# Mutating an antibody Fv against a Rosa putative pentatricopeptide

The target is a putative pentatricopeptide from Rosa: MLAAGVAPKSYTYTVLIKGLTADPNFSGDAKKCLLEMMDKGMRPNAATYTAVIESFAKQEDEASEKECKELVEVMMGKGFVPNAKAMMEVLKGRPTPVIRRVMNIVLSKLKG

The starting Fv, with each chain numbered sequentially: VH: QVQLQQPGAELVKPGASVKLSCKASGYTFTGGALHWVKQRPGHGLEWIGEIYPNVGIANYNEKIQKKATLTADKSSSTAFMQLSSLTSEDSAVYYCARENSRGLLDVWGAGTTVTVSS VL: DILLTQSPAILSVSPGERVSFSCRASQSVENELHWYQQRTNGSPRLLIKYASTLESGIPSRFSGSGSGTDFTLSINSVESEDIANYYCQQAWSTPLTFGSGTKLEIK

Co-folded model of the target and the binder:
């Protein structure tokens, strides 16, 4: 068992979120975990928040798109501005429709 | 009406560089990607790359020799492609095309004919 | 890269005939397949989007069908203004790729 408190907690959240985003039925739980991670003062890396956003964007319905927009707005309200370049690197190799759904939502919330 | 304005022709010498412009109007320039496509005489269409003007991020066709550098100026709603180290193989019509936010190239410029002549 | 194979290279028909253009993808592109018309000295013009959806302003004599790997563009009654090259294009993955084209000629 690891003795360090801060690093194991951040790693624990990252592993949990990765597991939850593997199944679209748990996208809502992944969102809750991501937001809890931020509320506790941790900073999710680009792979982690991209996975959650992608989980909703892949579902291709209005409800999931709305959830995705809300997530990005809440993240920005907490002071976490998604890094568009890092997200595009994480999404390399995905089908273009998936990349576009994720990036259109994120870029619409970023001030250009 | 969405429009993409390109100059009609550019004559350049081998080894030089040229900067092609694509001025957008009638839509939100920063709302999605803008693409560049090459067409040599008697050849088909070849995708060069895309740029997201609001963040300045460009992606390029990795299967071809990189000749192009894509930039955008948000204040003038103008995209640019700089072609460097030109040879006769770079003589072509170069189109810019707007993406409809879903990967569809729905509006095209009239193209700029680049002629590389010694 | 996704290769798009168009056949035939040339279609030569009389006015009023029905014609079909074939496009085959080297792997599934689902419905991310689009059709363009390019007249001599013109730029590409979008005809059919997402395999089967007619673009606004395009005559209803144009139609598209197919999904996955096999796609067809059809003109149900060819007119002289339809003389052009026709290209398919996939937007499923980068690099975006185009077919080699089919030239439509009127006898």
């Amino acid at each position: 068992m690891l003795a360090a408190g801060v690093a194991p907690k951040s790693y624990t959240y990252t592993v949990l979120i990765k597991g939850l985003t593997a199944d679209p039925n748990f996208s809502g739980d992944a969102k809750k975990c991501l937001l809890e991670m931020m509320d506790k003062g941790m900073r999710p890396n680009a792979a982690t928040y991209t996975a959650v956003i992608e989980s909703f964007a892949k579902q291709e319905d209005e409800a999931s798109e709305k959830e995705c927009k809300e997530l990005v707005e809440v993240m920005m309200g907490k002071g976490f501005v998604p890094n568009a370049k890092a997200m595009m690197e994480v999404l390399k190799g995905r089908p273009t429709p998936v990349i576009r759904r994720v990036m259109n939502i994120v870029l619409s919330k970023l001030k250009g | 009406q969405v429009q993409l304005q390109q100059p009609g022709a550019e004559l350049v010498k081998p080894g030089a560089s040229v900067k092609l412009s694509c001025k957008a109007s009638g839509y939100t320039f920063t709302g999605g990607a803008l693409h560049w496509v090459k067409q040599r005489p008697g050849h088909g269409l070849e995708w060069i790359g895309e740029i997201y003007p609001n963040v300045g991020i460009a992606n390029y066709n990795e299967k071809i020799q990189k000749k192009a550098t894509l930039t955008a100026d948000k204040s003038s709603s103008t995209a640019f492609m700089q072609l460097s180290s030109l040879t006769s193989e770079d003589s072509a019509v170069y189109y810019c095309a707007r993406e409809n936010s879903r990967g569809l190239l729905d509006v095209w410029g009239a193209g700029t004919t680049v002629t590389v002549s010694s | 890269d996704i290769l798009l194979t168009q056949s035939p290279a040339i279609l030569s028909v009389s006015p009023g005939e029905r014609v079909s253009f074939s496009c085959r993808a080297s792997q599934s592109v689902e419905n991310e397949l689009h059709w363009y018309q390019q007249r001599t000295n013109g730029s590409p013009r979008l005809l059919i989007k997402y395999a089967s959806t007619l673009e606004s302003g395009i005559p209803s004599r144009f139609s598209g069908s197919g999904s996955g790997t096999d796609f067809t563009l059809s003109i149900n009654s060819v007119e002289s203004e339809d003389i052009a090259n026709y290209y398919c294009q996939q937007a499923w993955s980068t690099p975006l790729t185009f077919g080699s084209g089919t030239k439509l000629e009127i006898k």

All structures and binding outcomes here are computed predictions, not measurements.

## Step 1: heavy-chain Glu99Gln + Arg102Lys

With Glu99Gln + Arg102Lys, the Fv likely ranks above the starting design, and it becomes the current lead. Heavy-chain Glu99 forms a salt bridge with target Arg100, whereas Gln99 only grazes it, as does either residue at 102. Losing a salt bridge hardly explains a gain, and neither mutation can be credited alone.

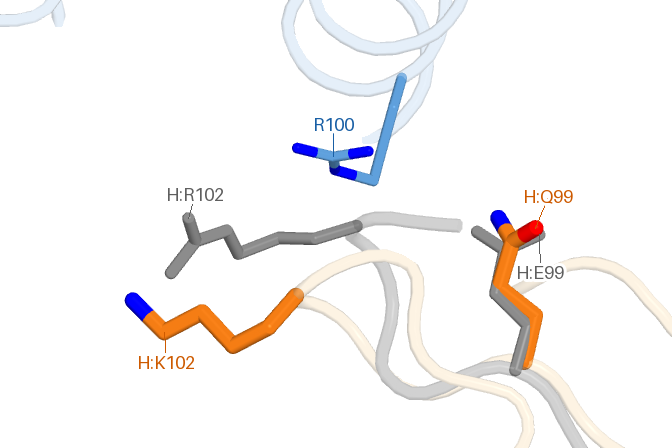
Heavy-chain Glu99Gln + Arg102Lys beside target Arg100, with old side chains gray, new ones orange and target residues blue. Throughout, dashed lines are the polar contacts of just the one model drawn; the description keeps to bonds found in a majority of the models.

## Step 2: heavy-chain Tyr52Glu + Ser101Pro, light-chain Ser93Asp + Thr94Ser

The prediction for this set is severely impaired binding, with no reliable pose. In the current lead, heavy-chain Tyr52 rests against target Met88 and Leu107, and Ser101 makes a backbone hydrogen bond to target Asn104. Charge on a hydrophobic patch and proline's backbone constraints are both plausible causes. The original light-chain residues only brush target Thr96.

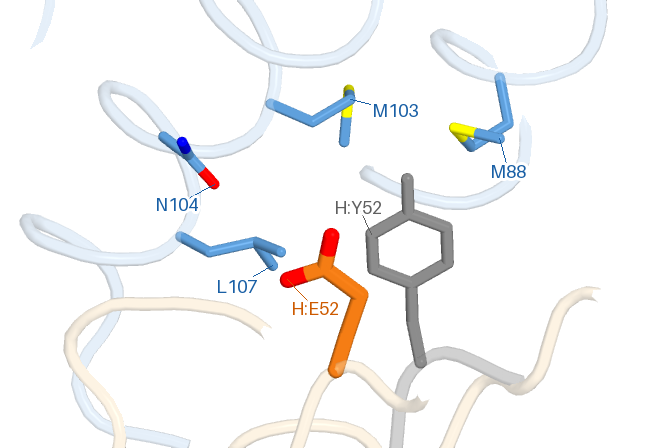
Heavy-chain Tyr52Glu with target Met88, Met103, Asn104 and Leu107.

## Step 3: heavy-chain Ile57Met + Lys102Arg

After Ile57Met + Lys102Arg, the complex is expected to form less readily. Heavy-chain Ile57 nestles against target Ala84, Lys85 and Met88, and the unbranched methionine loses Ala84. Arg102 remains marginal to target Arg100, but it reverses part of step 1, so either mutation could matter.

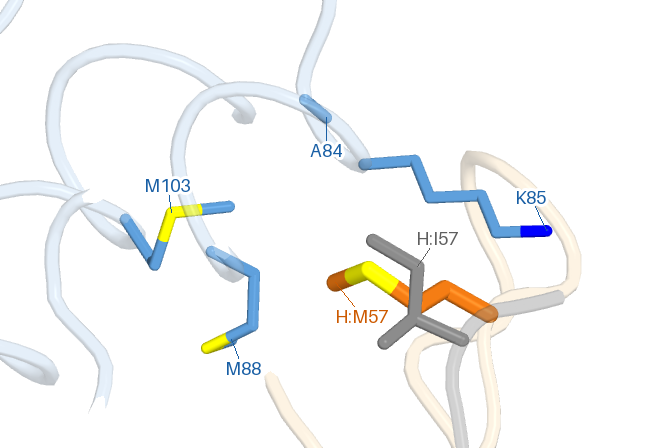
Heavy-chain Ile57Met with target Ala84, Lys85, Met88 and Met103.

## Step 4: heavy-chain Gly31Asp + Ala33Gln + Ala58Thr, light-chain Ser93Ala

For predicted binding, this set is beneficial, and all four mutations carry forward. The heavy-chain positions make no stable target contact before or after, and light-chain residue 93 still only skims target Thr96. The contacts leave the gain unexplained.

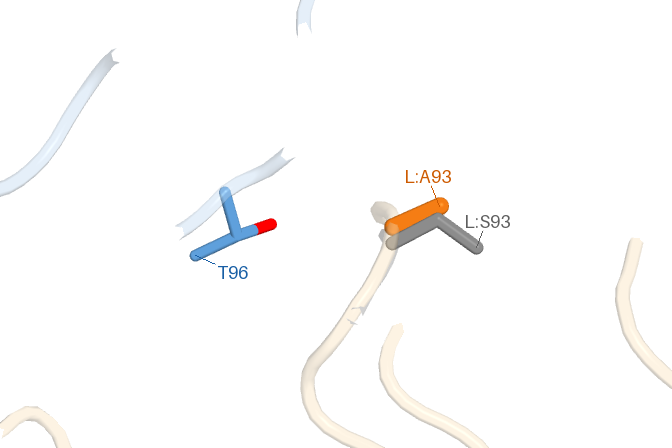
Light-chain Ser93Ala beside target Thr96.

## Step 5: heavy-chain Asp31Tyr + Gly103Glu

With Asp31Tyr + Gly103Glu, the Fv likely ranks far below the current lead. Position 31 still lacks steady contact. Gly103 scarcely reaches target Arg100, while Glu103 presses against it and Pro97. Meanwhile, heavy-chain Glu62 loses its salt bridge to target Lys92, and heavy-chain Ser101 its hydrogen bond to target Asn104. The added bulk may shift the Fv.

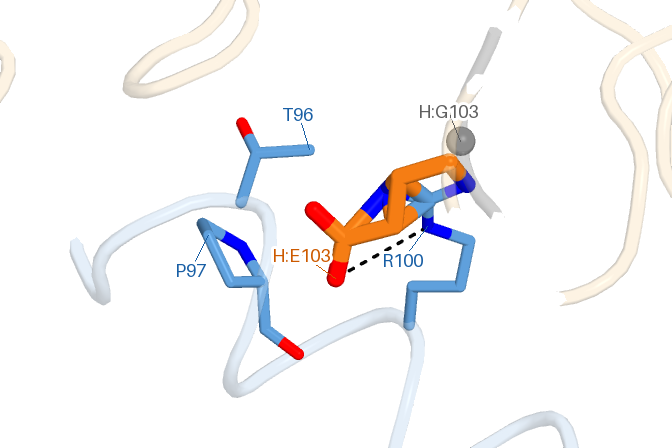
Heavy-chain Gly103Glu with target Thr96, Pro97 and Arg100.

## Step 6: heavy-chain Ile57Leu, light-chain Ala91Ser + Ala93Gln + Thr94Asn

The computed result for these four is impaired binding. Heavy-chain Leu57 keeps target Lys85 and Met88 but loses Ala84, suggesting that shape matters even at equal size. The heavy-chain Ser101 bond to target Asn104 also disappears. The light-chain positions stay in glancing contact around target Thr96, though they may share the blame.

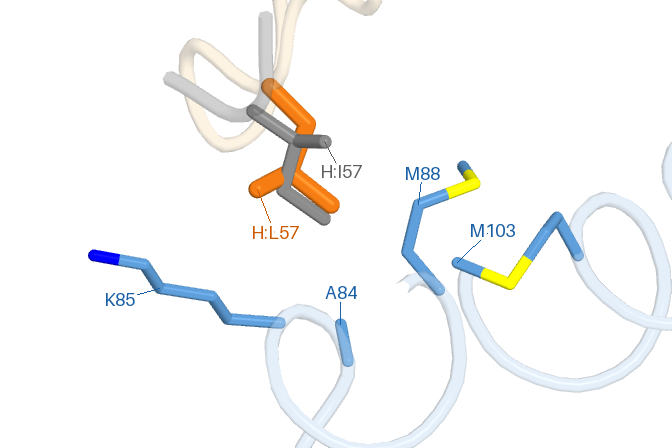
Heavy-chain Ile57Leu with target Ala84, Lys85, Met88 and Met103.

## Step 7: heavy-chain Ser101Lys

Given Ser101Lys, the complex is predicted to form about as readily, so serine stays. Both residues hydrogen-bond to target Asn104 through the backbone, which probably explains why such a different side chain is tolerated.

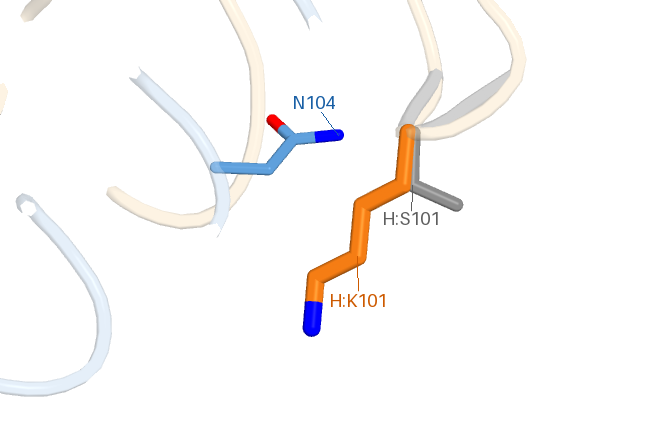
Heavy-chain Ser101Lys beside target Asn104.

## Step 8: heavy-chain Asp31Leu + Ile57Gly, light-chain Glu32Lys + Trp92Ala

As far as modelled binding goes, this set is highly detrimental, leaving no trustworthy pose. In the current lead, light-chain Trp92 lies against target Pro95 and Pro97 and makes backbone hydrogen bonds with Thr96. Light-chain Glu32 contacts target Pro97 and pairs with Arg100, which lysine would probably repel. Alanine and glycine strip away packing surface, while heavy-chain Asp31 has no steady contact to lose.

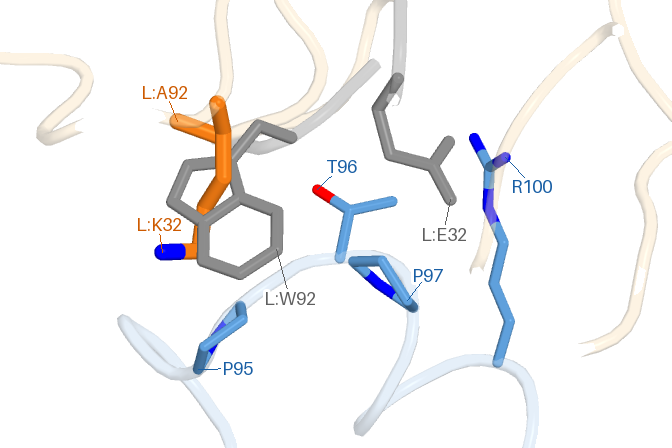
Light-chain Trp92Ala + Glu32Lys with target Pro95, Thr96, Pro97 and Arg100.

## Step 9: heavy-chain Asn54Phe

With Asn54Phe, the Fv likely outranks the current lead, and it takes over. Asparagine hardly reaches target Leu107 and Lys111, whereas phenylalanine packs against Leu110 and Lys111. The ring plausibly suits both the leucine and the lysine's hydrocarbon stem. Heavy-chain Thr30 also gains a backbone hydrogen bond to target Lys111.

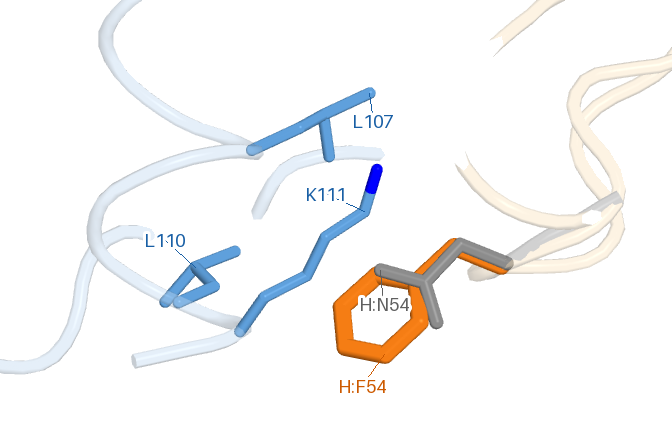
Heavy-chain Asn54Phe with target Leu107, Leu110 and Lys111.

## Step 10: heavy-chain Ile57Thr, light-chain Ala93Thr

The prediction for this pair is weaker binding. Heavy-chain Thr57 is branched like isoleucine but smaller and polar, and it too loses target Ala84. Light-chain Thr93 adds only faint contacts with target Gly93 and Arg94. The recurring Ala84 loss points to position 57 without isolating it.

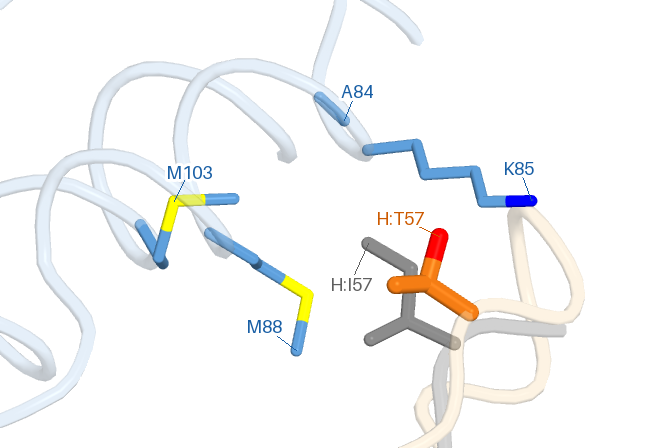
Heavy-chain Ile57Thr with target Ala84, Lys85, Met88 and Met103.

## Step 11: light-chain Ala91Ser

After Ala91Ser, the complex is expected to form about as readily, and alanine stays. Ala91 now makes a backbone hydrogen bond to target Thr96, while serine merely brushes Thr96 and Pro97. That bond appears dispensable, and the loss in step 6 probably comes from the other mutations.

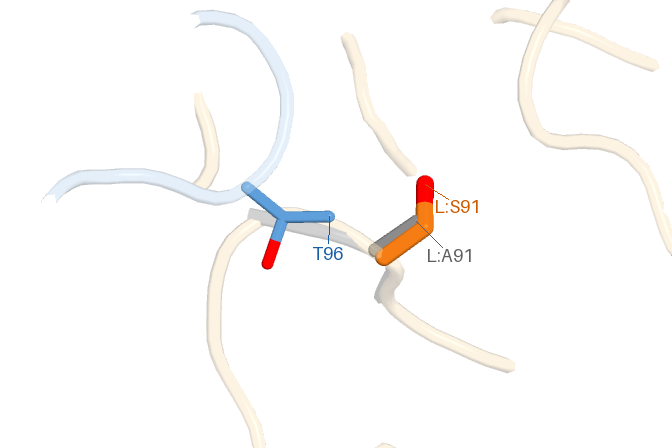
Light-chain Ala91Ser beside target Thr96.

## Step 12: heavy-chain Asp31Gln + Lys102Asp, light-chain Glu32Tyr + Trp92Asn

For computed binding, these mutations are strongly detrimental, and no dependable pose emerges. They remove the charges behind two salt bridges: heavy-chain Asp31, by now paired with target Lys111, and light-chain Glu32, paired with target Arg100. The tryptophan ring over the target prolines goes too, and heavy-chain 102 reverses charge at the interface's edge. These effects cannot be separated.

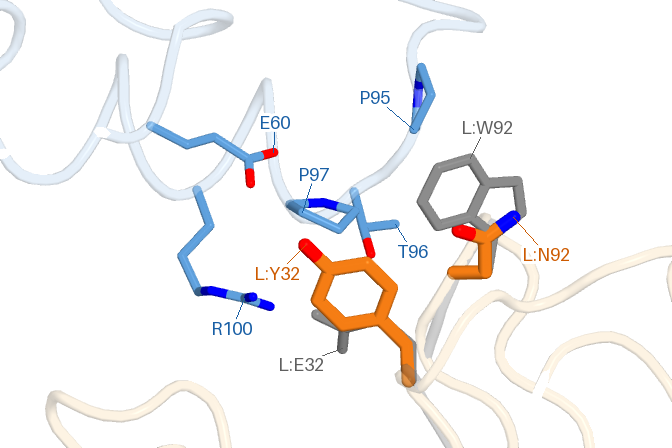
Light-chain Glu32Tyr + Trp92Asn, laid onto the earlier design's pose, with target Glu60, Pro95, Thr96, Pro97 and Arg100.

## Step 13: heavy-chain Val55Leu, light-chain Glu32Asp

With this pair, the Fv likely ranks below the current lead. Heavy-chain Leu55 keeps valine's contact with target Leu107, but heavy-chain Asn59 replaces Tyr52 against target Met88. Light-chain Asp32 loses the salt bridge to target Arg100 and most contact with Pro97, perhaps because it is one carbon shorter. Either conservative swap could be responsible.

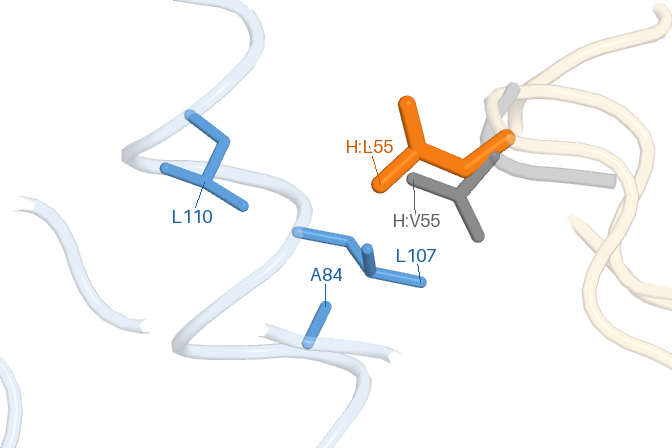
Heavy-chain Val55Leu with target Ala84, Leu107 and Leu110.

## Step 14: heavy-chain Gly103Ser

The modelled result for Gly103Ser is impaired binding. Serine packs against target Arg100 and hydrogen-bonds to it, where glycine hardly makes contact. As in step 5, added contact accompanies a worse result, suggesting that this loop needs glycine's small size or backbone freedom.

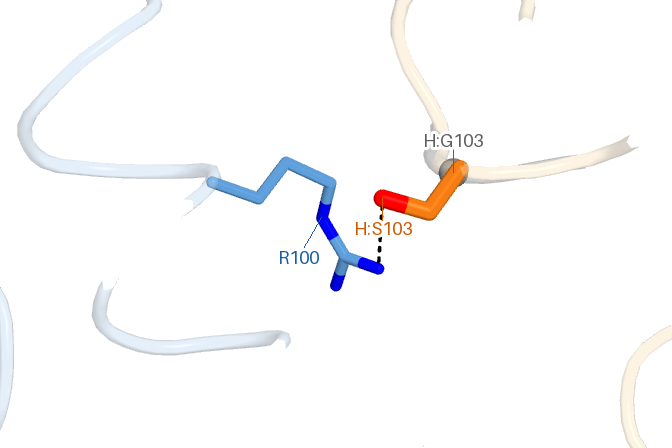
Heavy-chain Gly103Ser beside target Arg100.

## Step 15: heavy-chain Thr30Asn + Asp31Tyr + Gly103Asn, light-chain Glu32Gly

With these mutations, the complex is predicted to form far less readily, and its pose is uncertain. Heavy-chain Thr30 and Asp31 both hold target Lys111 in the current lead, and light-chain Glu32 holds target Arg100. Removing both acids while replacing the sensitive heavy-chain Gly103 offers several possible causes.

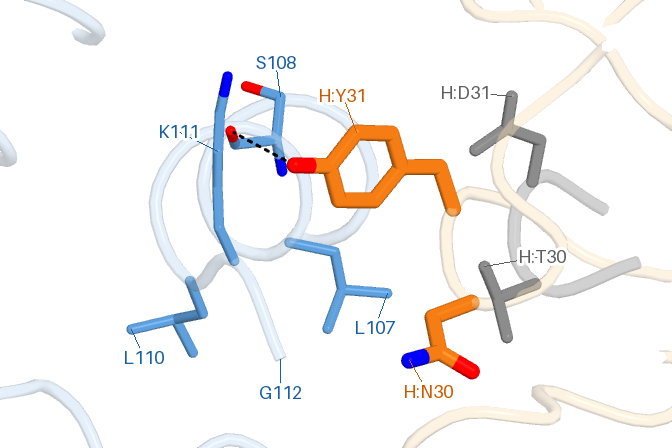
Heavy-chain Asp31Tyr + Thr30Asn with target Leu107, Ser108, Leu110, Lys111 and Gly112.

## Step 16: heavy-chain Gln99Lys

As far as predicted binding goes, Gln99Lys is neutral, so glutamine stays. Glutamine only grazes target Arg100, and lysine makes no lasting contact, so there is apparently little to lose.

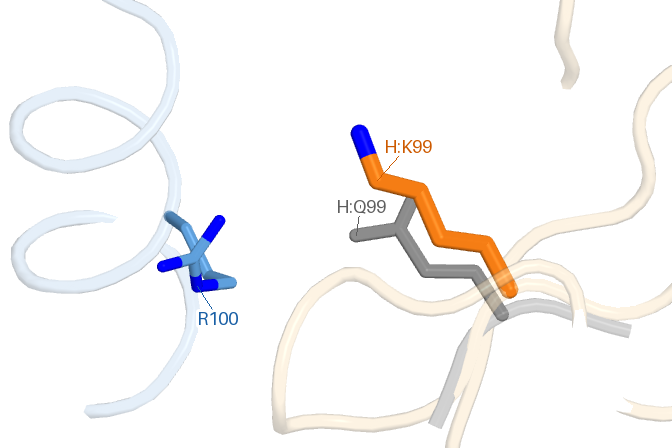
Heavy-chain Gln99Lys beside target Arg100.

## Step 17: heavy-chain Ile57Lys

With Ile57Lys, the Fv likely ranks far below the current lead, and it cannot be placed confidently. Isoleucine fits against target Ala84, Lys85 and Met88. Lysine would put a charge on that largely nonpolar contact, beside the target's own lysine, which may explain why one mutation costs so much.

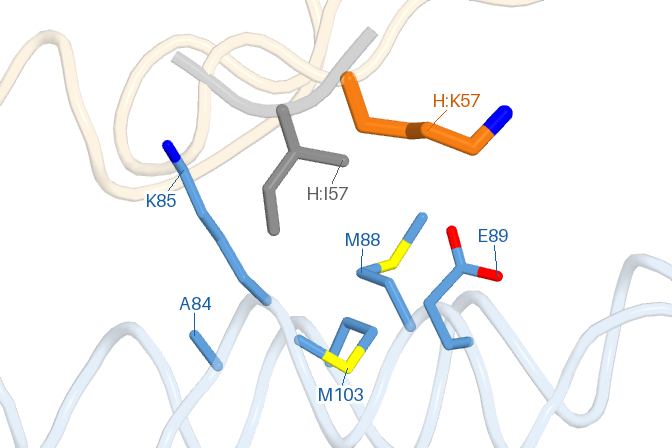
Heavy-chain Ile57Lys with target Ala84, Lys85, Met88, Glu89 and Met103.

## The final design and what the target wants

The best design comes from step 9 and is predicted to bind far better than the start, with a confidently modelled interface. It carries heavy-chain Gly31Asp + Ala33Gln + Asn54Phe + Ala58Thr + Glu99Gln + Arg102Lys and light-chain Ser93Ala.

Its sequence: VH: QVQLQQPGAELVKPGASVKLSCKASGYTFTDGQLHWVKQRPGHGLEWIGEIYPFVGITNYNEKIQKKATLTADKSSSTAFMQLSSLTSEDSAVYYCARQNSKGLLDVWGAGTTVTVSS VL: DILLTQSPAILSVSPGERVSFSCRASQSVENELHWYQQRTNGSPRLLIKYASTLESGIPSRFSGSGSGTDFTLSINSVESEDIANYYCQQAWATPLTFGSGTKLEIK

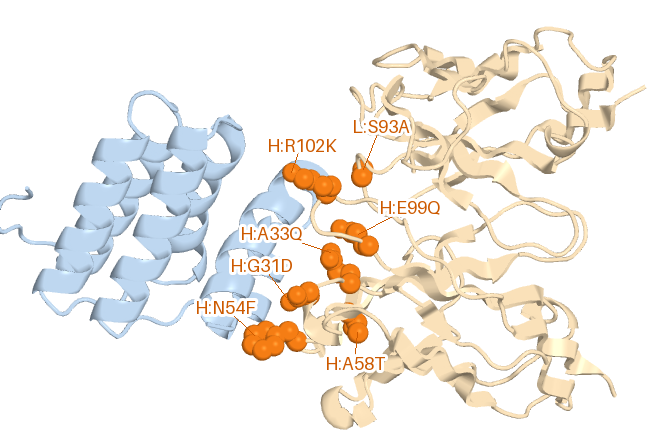
The final complex, with the target pale blue, the binder pale orange and side chains that differ from the start as orange spheres.

The predictions favor a hydrophobic heavy-chain CDR2 against the target's helices: Tyr52 on target Met88 and Leu107, Phe54 on target Leu110 and Lys111, Val55 on target Leu107, and Ile57 on target Ala84, Lys85 and Met88. Single mutations support Phe54 and Ile57 most directly. Light-chain Trp92 supplies a large ring for target Pro95 and Pro97, plus backbone bonds to Thr96, though it is only ever changed alongside other residues.

Around that core, they favor acids facing the target's basic residues: light-chain Glu32 for Arg100, heavy-chain Asp31 for Lys111 and heavy-chain Glu62 for Lys92. Heavy-chain Thr30 and Ser101 add backbone hydrogen bonds. Heavy-chain 99 and 101 tolerate lysine, and light-chain 91 tolerates serine.

The predictions argue against charging or reshaping heavy-chain Ile57, shrinking light-chain Trp92, shortening or neutralizing light-chain Glu32, and giving heavy-chain Gly103 a side chain, even one that adds contacts.